Mutating a minibinder against a methionine ABC transporter ATP-binding protein

Target, the methionine ABC transporter ATP-binding protein from Bacteroidota: MDKEEVIVVENLYKSFGDLHILQGIDLKLHKGENLGILGKSGTGKSVLTKCIVRLIEPDAGKITILGEDVLACNATELNEVRKKIGYLFQGGALYDSMSVRENLHFPIRRTQFTDREHDSEELVEKALRSVGLLDAIDKMPSELSGGMKKRIALARALILQPEIILYDEPTTA

Starting binder: QYNPERRAEFDREVLGLPPSAMTPAELARALRRLARRRNVPIEIEEYGDIVLFASPGPRNLILAAQ

Backbone model:
């Protein structure tokens, strides 16, 4: 049975001066699959995930996401690919200057997923209901427990119903 | 067979591993041990200091643990 390939990374290289972080990485994510990336020091893992979405430009290799060659995309094409990816940043930090509502609207506005304000608010409310925190919609991050912050950050990452989730979480030492 | 509760427990335990204190071989062994305990099917590959593992899940997910 052929599994659909969702992400294919081929022979990926990345260096910062003499520091050779990625040295010929091959990676495949298939549909319905979770792929974990673990390793010492945390040096190559974030670089790898950021190269996959081209937040960091790799030196060599090929990256295919949902059939699109990411390194060959122009800005518009790349934005369309990124709409299908939920990237949970290091620590999943909410913007402290924004309410929960505003934090969840941010990815919708940034991607121009919809320019209809009514539809945007409906997405925000649905996302908060999915994590059981609709009643927190008007709270500021300073009013939230650590667990609530994590659930809301997850809701934010999922709000555009991405086909792919990249979860870049620090471990405790 | 996929079990969401056991999968969530596996993911939490993986995030609790101390990769800065473990070799790739030690990480791979720990992952296999955790997968057996939680009955999560797993495939593991090593690339230098990076360990990749794949398992069935409800979403197309890449999890990077620092």
């Amino acid at each position: 049975m052929d599994k659909e390939e969702v992400i294919v990374v081929e022979n990926l290289y990345k260096s910062f001066g003499d520091l050779h972080i990625l040295q010929g990485i091959d990676l495949k994510l298939h549909k319905g699959e979770n792929l974990g990336i673990l390793g010492k020091s945390g040096t190559g893992k974030s670089v790898l995930t950021k190269c996959i979405v081209r937040l960091i430009e790799p030196d060599a290799g090929k990256i295919t996401i949902l059939g699109e060659d990411v390194l060959a995309c122009n800005a518009t094409e790349l934005n369309e690919v990124r709409k299908k990816i939920g990237y949970l940043f290091q620590g999943g930090a909410l913007y402290d200057s924004m309410s929960v509502r505003e934090n969840l609207h941010f990815p919708i506005r940034r991607t121009q997923f919809t320019d209809r304000e009514h539809d945007s608010e409906e997405l925000v409310e649905k996302a908060l209901r999915s994590v059981g925190l609709l009643d927190a919609i008007d709270k500021m991050p300073s009013e939230l427990s650590g667990g609530m912050k994590k659930r809301i950050a997850l809701a934010r990452a999922l709000i555009l119903q991405p086909e792919i989730i990249l979860y870049d979480e620090p471990t405790t030492a | 067979q996929y079990n969401p509760e056991r999968r969530a427990e596996f993911d939490r335990e993986v995030l609790g591993l101390p990769p800065s204190a473990m070799t790739p071989a030690e990480l791979a062994r720990a992952l296999r041990r955790l997968a057996r305990r939680r009955n999560v099917p797993i495939e593991i590959e090593e690339y230098g200091d990076i360990v990749l593992f794949a398992s069935p899940g409800p979403r197309n997910l890449i999890l990077a643990a620092q």

All structures and changes in binding described here were computed, and none was checked by experiment.

Step 1. Y47K+A54R. On the binder's first strand, Tyr47 lay against target Ile25 and Asp26; on the second, Ala54 touched target Glu33. The pair came out ahead in the prediction and became the parent sequence. Lys47 only grazed Asp26, but Arg54 formed a salt bridge with Glu33, hydrogen-bonded to the target's Lys28 backbone and reached its Leu35. A long, positive side chain beside that acid probably helped, though neither mutation was tested alone.

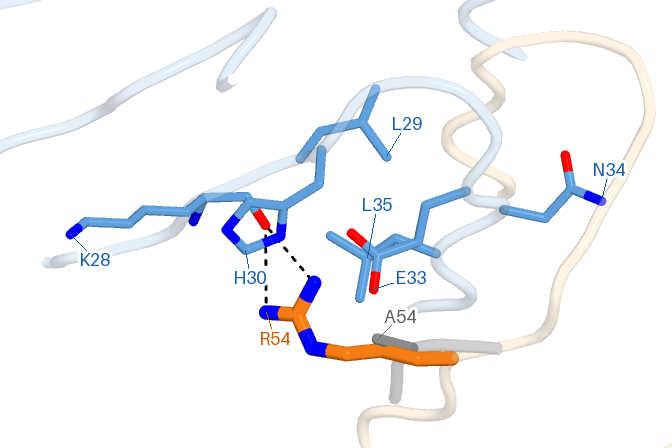
A54R near target Lys28, Glu33 and Leu35, with the old side chain gray, the new one orange and target residues blue. These views use one predicted model apiece and draw its polar contacts as dashes; the text counts only contacts that most of the models share.

Step 2. L27Y+K47M+F53W. Binder Leu27, in the second helix, brushed target Leu38 and Gly39, and Lys47 brushed Asp26. Phe53 paired its backbone with target Gly36 and rested on Gly36 and Leu38. The variant scored far below the parent sequence, with no reliable binding mode. Two larger aromatics may have crowded the area around Leu38.

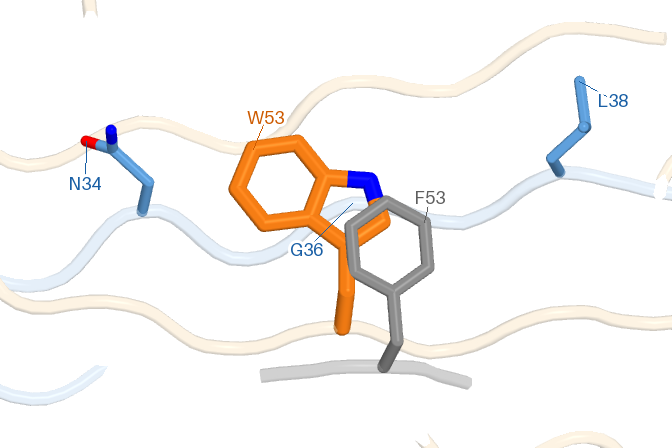
F53W beside target Asn34, Gly36 and Leu38.

Step 3. G16V+R54M+I62D. Binder Gly16 had no lasting target contact, Arg54 held the salt bridge, and Ile62, on the third strand, sat among target Leu29, Leu35, Ile37 and Leu166. This set fell far behind in the prediction and could not be placed with confidence. Burying aspartate among hydrocarbon side chains was a likely cost, as was removing Arg54's charge.

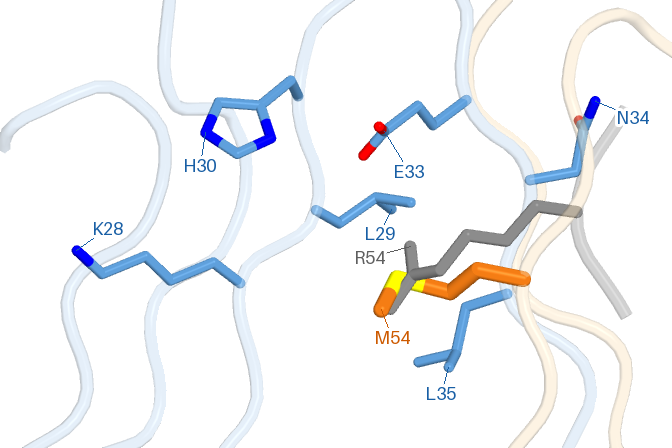
R54M near target Lys28, Glu33 and Leu35.

Step 4. R12P+P19V+I62L. Binder Arg12, in the first helix, made no persistent contact, loop residue Pro19 touched target Gly39, and Ile62 occupied the hydrophobic pocket. These mutations were expected to enhance affinity and were carried forward. Pro12 also stayed clear of the target, while Val19 added its Leu38. Leu62 exchanged target Leu29 for Leu27 and retained its backbone bonds to Ile165 and Tyr167. Better nonpolar fit at either site could explain the gain.

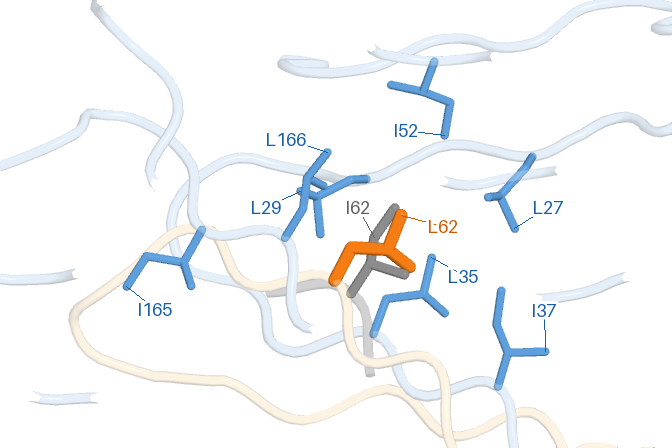
I62L among target Leu27, Leu29, Leu35, Ile37 and Leu166.

Step 5. L52I+G57F+L63F. Binder Leu52 leaned on target Ile37, and Gly57 made a backbone bond to Gly32. Leu63 paired with the target's Leu35 and Ile37 backbone and touched Tyr167. The result scored far below the parent sequence. Both phenylalanines gained contacts, but Ile52 lost Ile37, and binder Pro56 and Arg59 lost target Asn34 and Leu158, respectively. Replacing a flexible glycine may have strained that loop, although the weaker packing at 52 was also suspect.

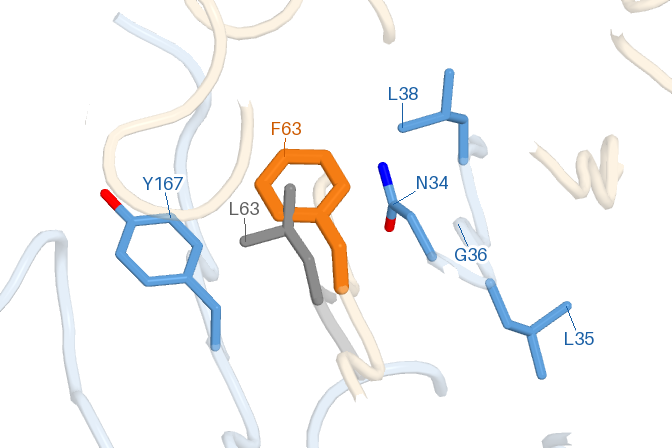
L63F beside target Gly36, Leu38 and Tyr167.

Step 6. V51M. Binder Val51, on the second strand, hydrogen-bonded to target Leu38 through its backbone. Methionine was expected to reduce affinity and was dropped. The bond survived, so the contacts did not explain the loss. Valine's stronger preference for strands might have mattered.

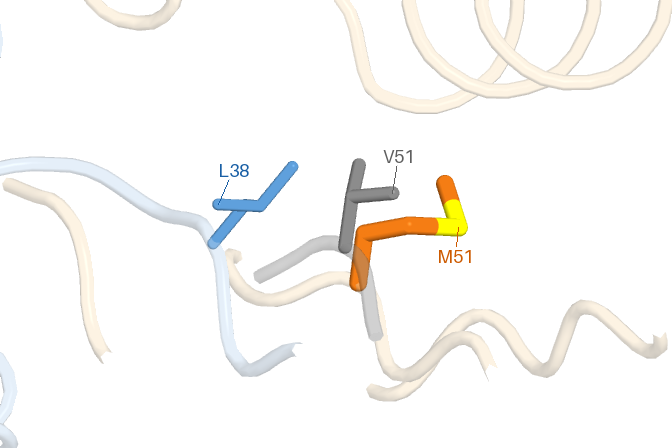
V51M next to target Leu38.

Step 7. F53L+P56L+L62R. Binder Phe53 covered target Gly36 and Leu38, Pro56's backbone bonded to Asn34, and Leu62 filled the pocket. The combination came out far behind in the prediction, without a trustworthy complex. As in step 3, a charge at 62 was the most plausible cause, though it was not isolated.

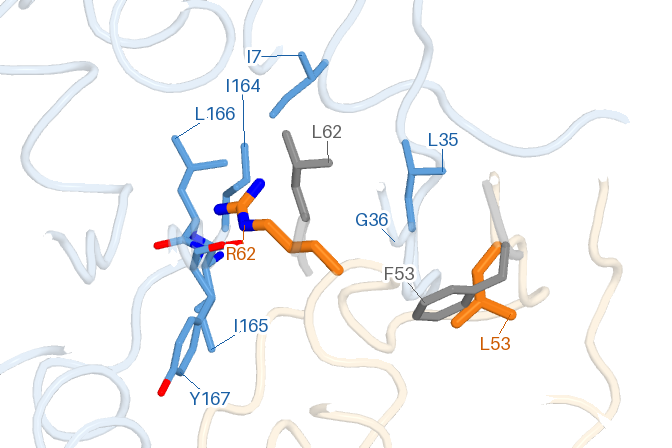
L62R and F53L, overlaid on the earlier design's pose, near target Leu35, Gly36 and Leu166.

Step 8. S55A. Binder Ser55 bonded to target Asn34 through both backbone and side chain. Alanine scored about level with the parent sequence, which was retained. The backbone pairing remained, while the hydroxyl's bond and neighboring Pro56's bond to Asn34 disappeared. Both seemed dispensable, unless a new contact between binder Phe10 and target Leu154 compensated.

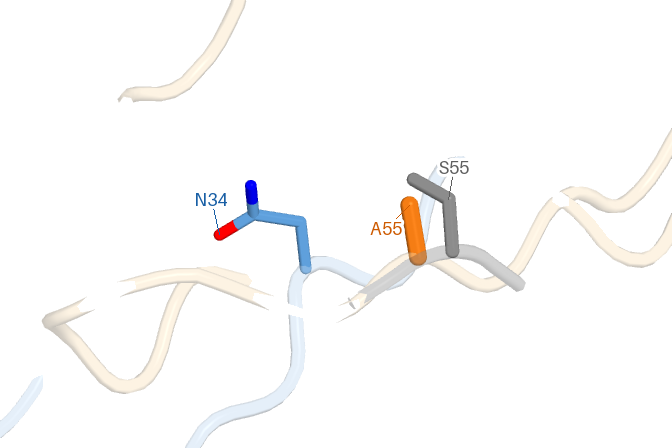
S55A next to target Asn34.

Step 9. Q66I. The binder's last residue, Gln66, touched target Gly42, Lys45 and Thr171 and hydrogen-bonded to Lys45. Isoleucine came out behind in the prediction. It reached only target Pro170, and binder Ala65 lost its backbone bond to Gly39. This polar corner apparently suited an amide better than a side chain unable to hydrogen-bond.

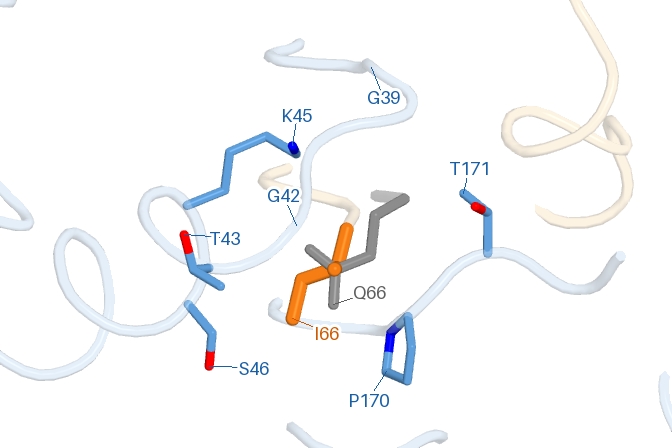
Q66I near target Gly42, Lys45, Pro170 and Thr171.

Step 10. L63R+A65P. Binder Leu63 paired with the backbone of target Leu35 and Ile37, and Ala65 with that of Ile37 and Gly39. The mutations were expected to reduce affinity sharply. The binder shifted, those bonds vanished, and Arg63 merely skimmed target Tyr167. Proline has no backbone NH to donate and arginine suits nonpolar surroundings poorly, so either could have unzipped the strand.

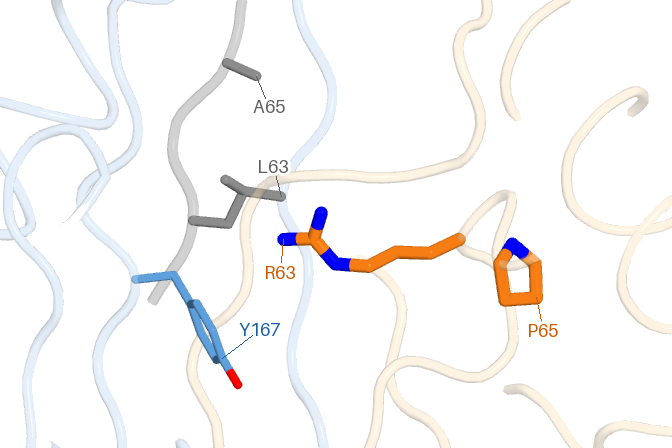
L63R and A65P near target Tyr167, with the old binder overlaid on the new pose.

Step 11. D11V. Binder Asp11, in the first helix, had no consistent partner on the target. Valine scored above the parent sequence and took its place. It made only glancing contact with target Asn34 and Leu154, too little to explain the gain clearly. Removing a charge near the nonpolar Leu154 may have been the benefit.

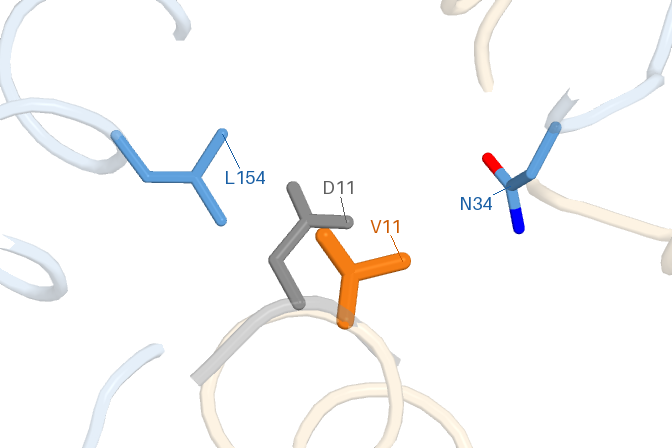
D11V near target Asn34 and Leu154.

Step 12. P56N+R59T. Binder Pro56 bonded through its backbone to target Asn34. Loop residue Arg59 paired with the target's Glu33 backbone and lay across Leu158 and Ile165. The prediction was essentially a tie, so the parent sequence stayed. Asn56 added a hydrogen bond to target Lys3, while the shorter Thr59 lost Leu158. Both retained their backbone bonds, which perhaps mattered more than the side chains.

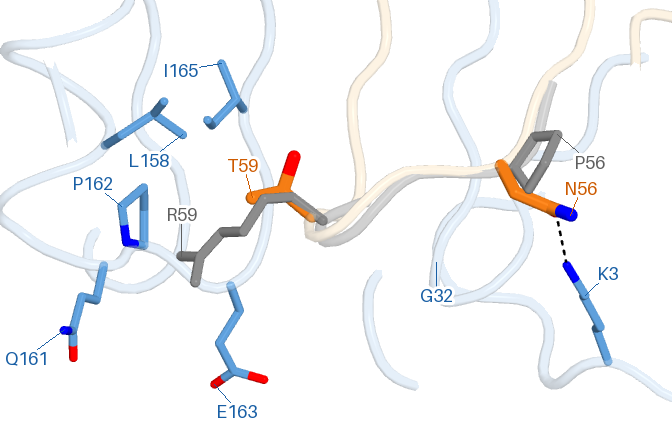
R59T and P56N near target Lys3, Leu158 and Ile165.

Step 13. I50Q+F53M+A65S. Binder Ile50 touched target Thr43, Phe53 covered Gly36 and Leu38, and Ala65 paired with Ile37 and Gly39. This variant scored about the same as the parent sequence and was not kept. Gln50 hydrogen-bonded to target Lys45 and Ser65 to Glu169, while Met53 held only its backbone bond. Binder Leu31 and Leu52 also lost target contacts, so the polar gains may have offset lost packing.

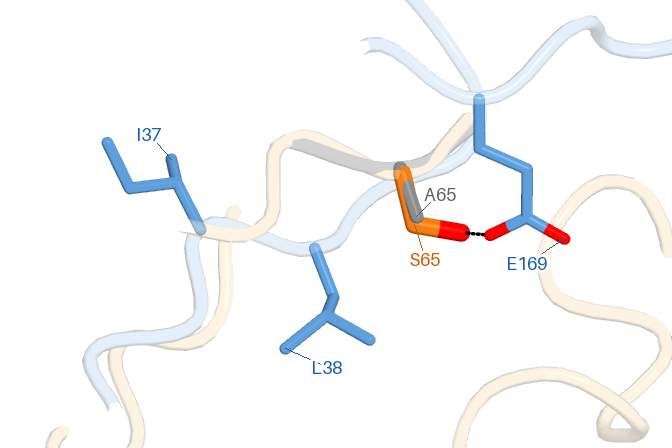
A65S beside target Ile37, Leu38 and Glu169.

Step 14. L63F+A65L. Binder Leu63 rested on target Tyr167, and both it and Ala65 made backbone bonds along the target's Leu35 to Gly39 stretch. Predicted affinity hardly moved, and the parent sequence stood. The bonds held, Phe63 added target Leu35 and Gly36, and Leu65 reached Leu38, Tyr167 and Glu169, although binder Leu62 lost target Leu27. The strand evidently tolerated this bulk, suggesting that L63F alone had not caused the drop in step 5.

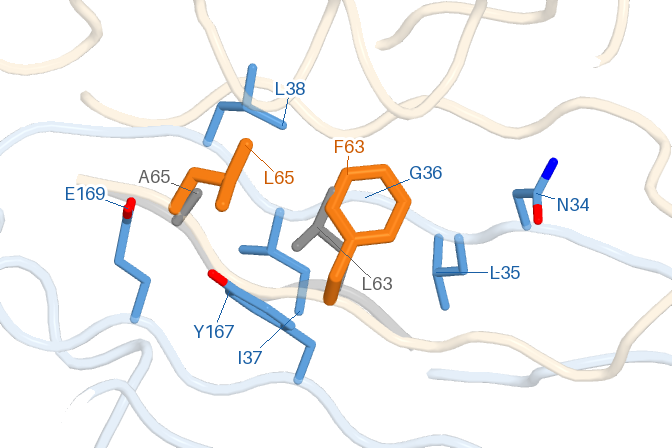
A65L and L63F near target Leu35, Gly36, Leu38, Tyr167 and Glu169.

Step 15. P12Q+L15F+V19D. By now binder Pro12 touched target Arg151, Leu15 lay against Leu154 and Tyr167, and Val19 met Leu38 and Gly39. The trio finished far behind in the prediction. Gln12 left the target, Phe15 exchanged Leu154 for Glu169, and Asp19 lost Leu38. Weaker nonpolar contact along this helix and loop probably contributed, but no single mutation could be blamed.

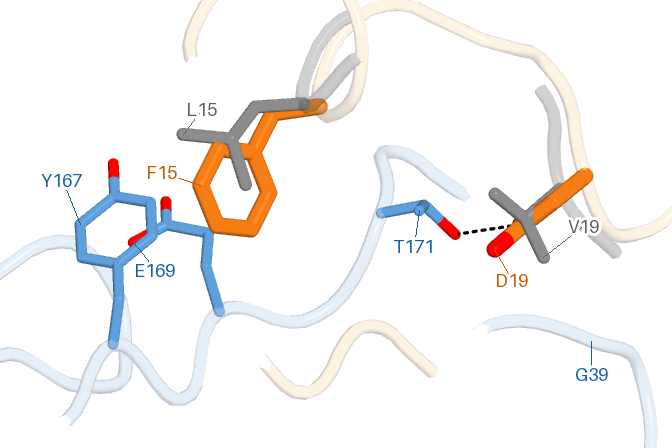
L15F and V19D near target Gly39, Tyr167, Glu169 and Thr171, with the old binder overlaid on the new pose.

Step 16. E9Q+L27I+L63I. Binder Glu9 formed a salt bridge with target Arg151, binder Leu27 touched target Leu38, and Leu63 touched Tyr167. The variant scored on a par with the parent sequence and was set aside. Gln9 traded the salt bridge for contact with target Val131, Ile27 still met Leu38, and Ile63 lost Tyr167 while keeping its backbone bonds. Neither lost interaction appeared essential.

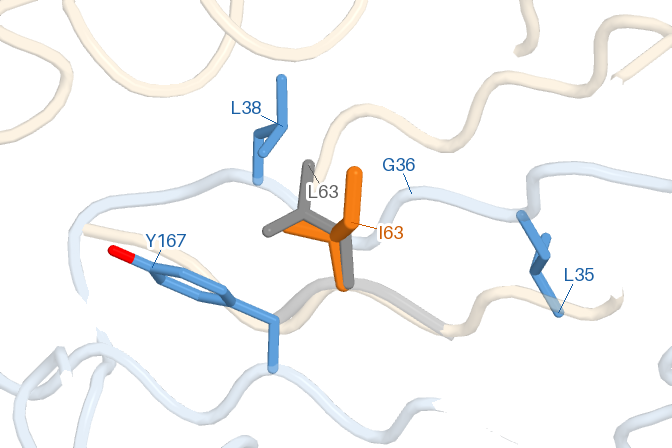
L63I near target Leu35, Gly36, Leu38 and Tyr167.

Step 17. L62E. Binder Leu62 nestled among target Leu27, Leu35, Ile37 and Leu166. Glutamate was expected to reduce affinity severely, and no credible docking emerged. This single mutation showed that a change at 62 could undo the modelled complex by itself, most likely because the pocket offered nothing to replace the water around a charge. That fit steps 3 and 7 too.

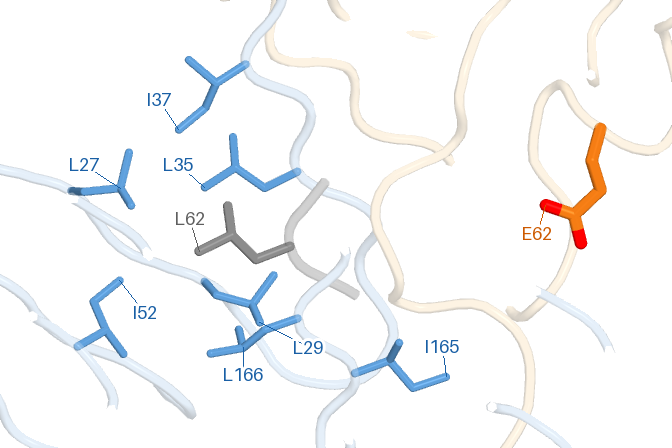
L62E, overlaid on the earlier design's pose, among target Leu27, Leu35, Ile37 and Leu166.

Step 18. V19Q+F53L. Binder Val19 lay against target Leu38 and Gly39, and Phe53 against Gly36 and Leu38. The pair scored below the parent sequence. Gln19 kept Leu38 and hydrogen-bonded to the Gly39 backbone, while binder Ala65 lost its own bond to Gly39. Leu53 gave up side-chain contact with Gly36. Since Met53 had lost more in step 13 without a net penalty, competition for Gly39 was a plausible but untested explanation.

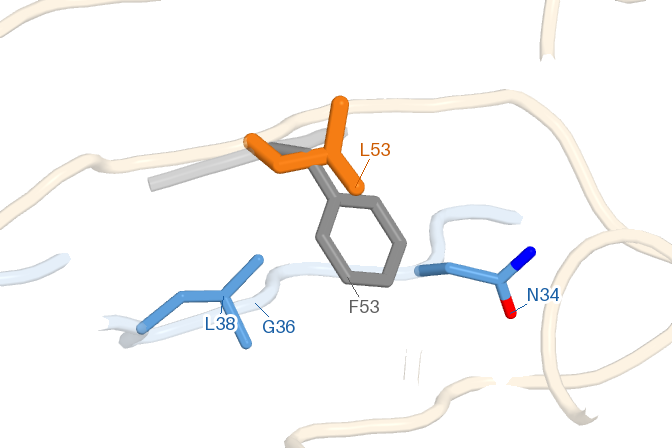
F53L beside target Asn34, Gly36 and Leu38.

The best design came from step 11 and carried D11V+R12P+P19V+Y47K+A54R+I62L. It had a confidently modelled interface and scored far above the starting binder in the prediction.

Final binder: QYNPERRAEFVPEVLGLPVSAMTPAELARALRRLARRRNVPIEIEEKGDIVLFRSPGPRNLLLAAQ

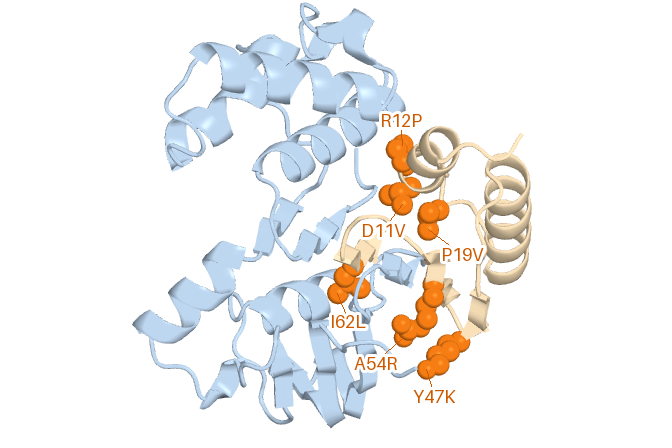
The final complex, with the target pale blue, the binder pale orange and side chains that differ from the start as orange spheres.

The predictions favored, above all, intact strand pairing. Binder residues 51 to 57 ran along target Gly32 to Leu38, while 59 to 65 bonded both to that region and to Ile165, Tyr167 and Glu169. Within this framework, position 62 needed an aliphatic side chain for the pocket of target Leu27, Leu35, Ile37 and Leu166. Leucine and isoleucine fitted, whereas every variant with a charge there lost its modelled binding mode.

Around that core, the predictions favored valine at binder positions 11 and 51, and a hydrogen-bonding glutamine at 66 facing target Lys45. With less certainty, since they changed only in groups, they favored arginine at 54 beside target Glu33, valine at 19 against Leu38, and leucine at 15 against Leu154 and Tyr167.

Binder positions 55, 56 and 59 tolerated some change, 63 accepted other hydrophobic residues, and 65 accepted serine or leucine, all without predicted gain. The main things to avoid were charge at 62, arginine at 63 together with proline at 65, and, more tentatively, polar residues at 19 or a bulky replacement for Gly57.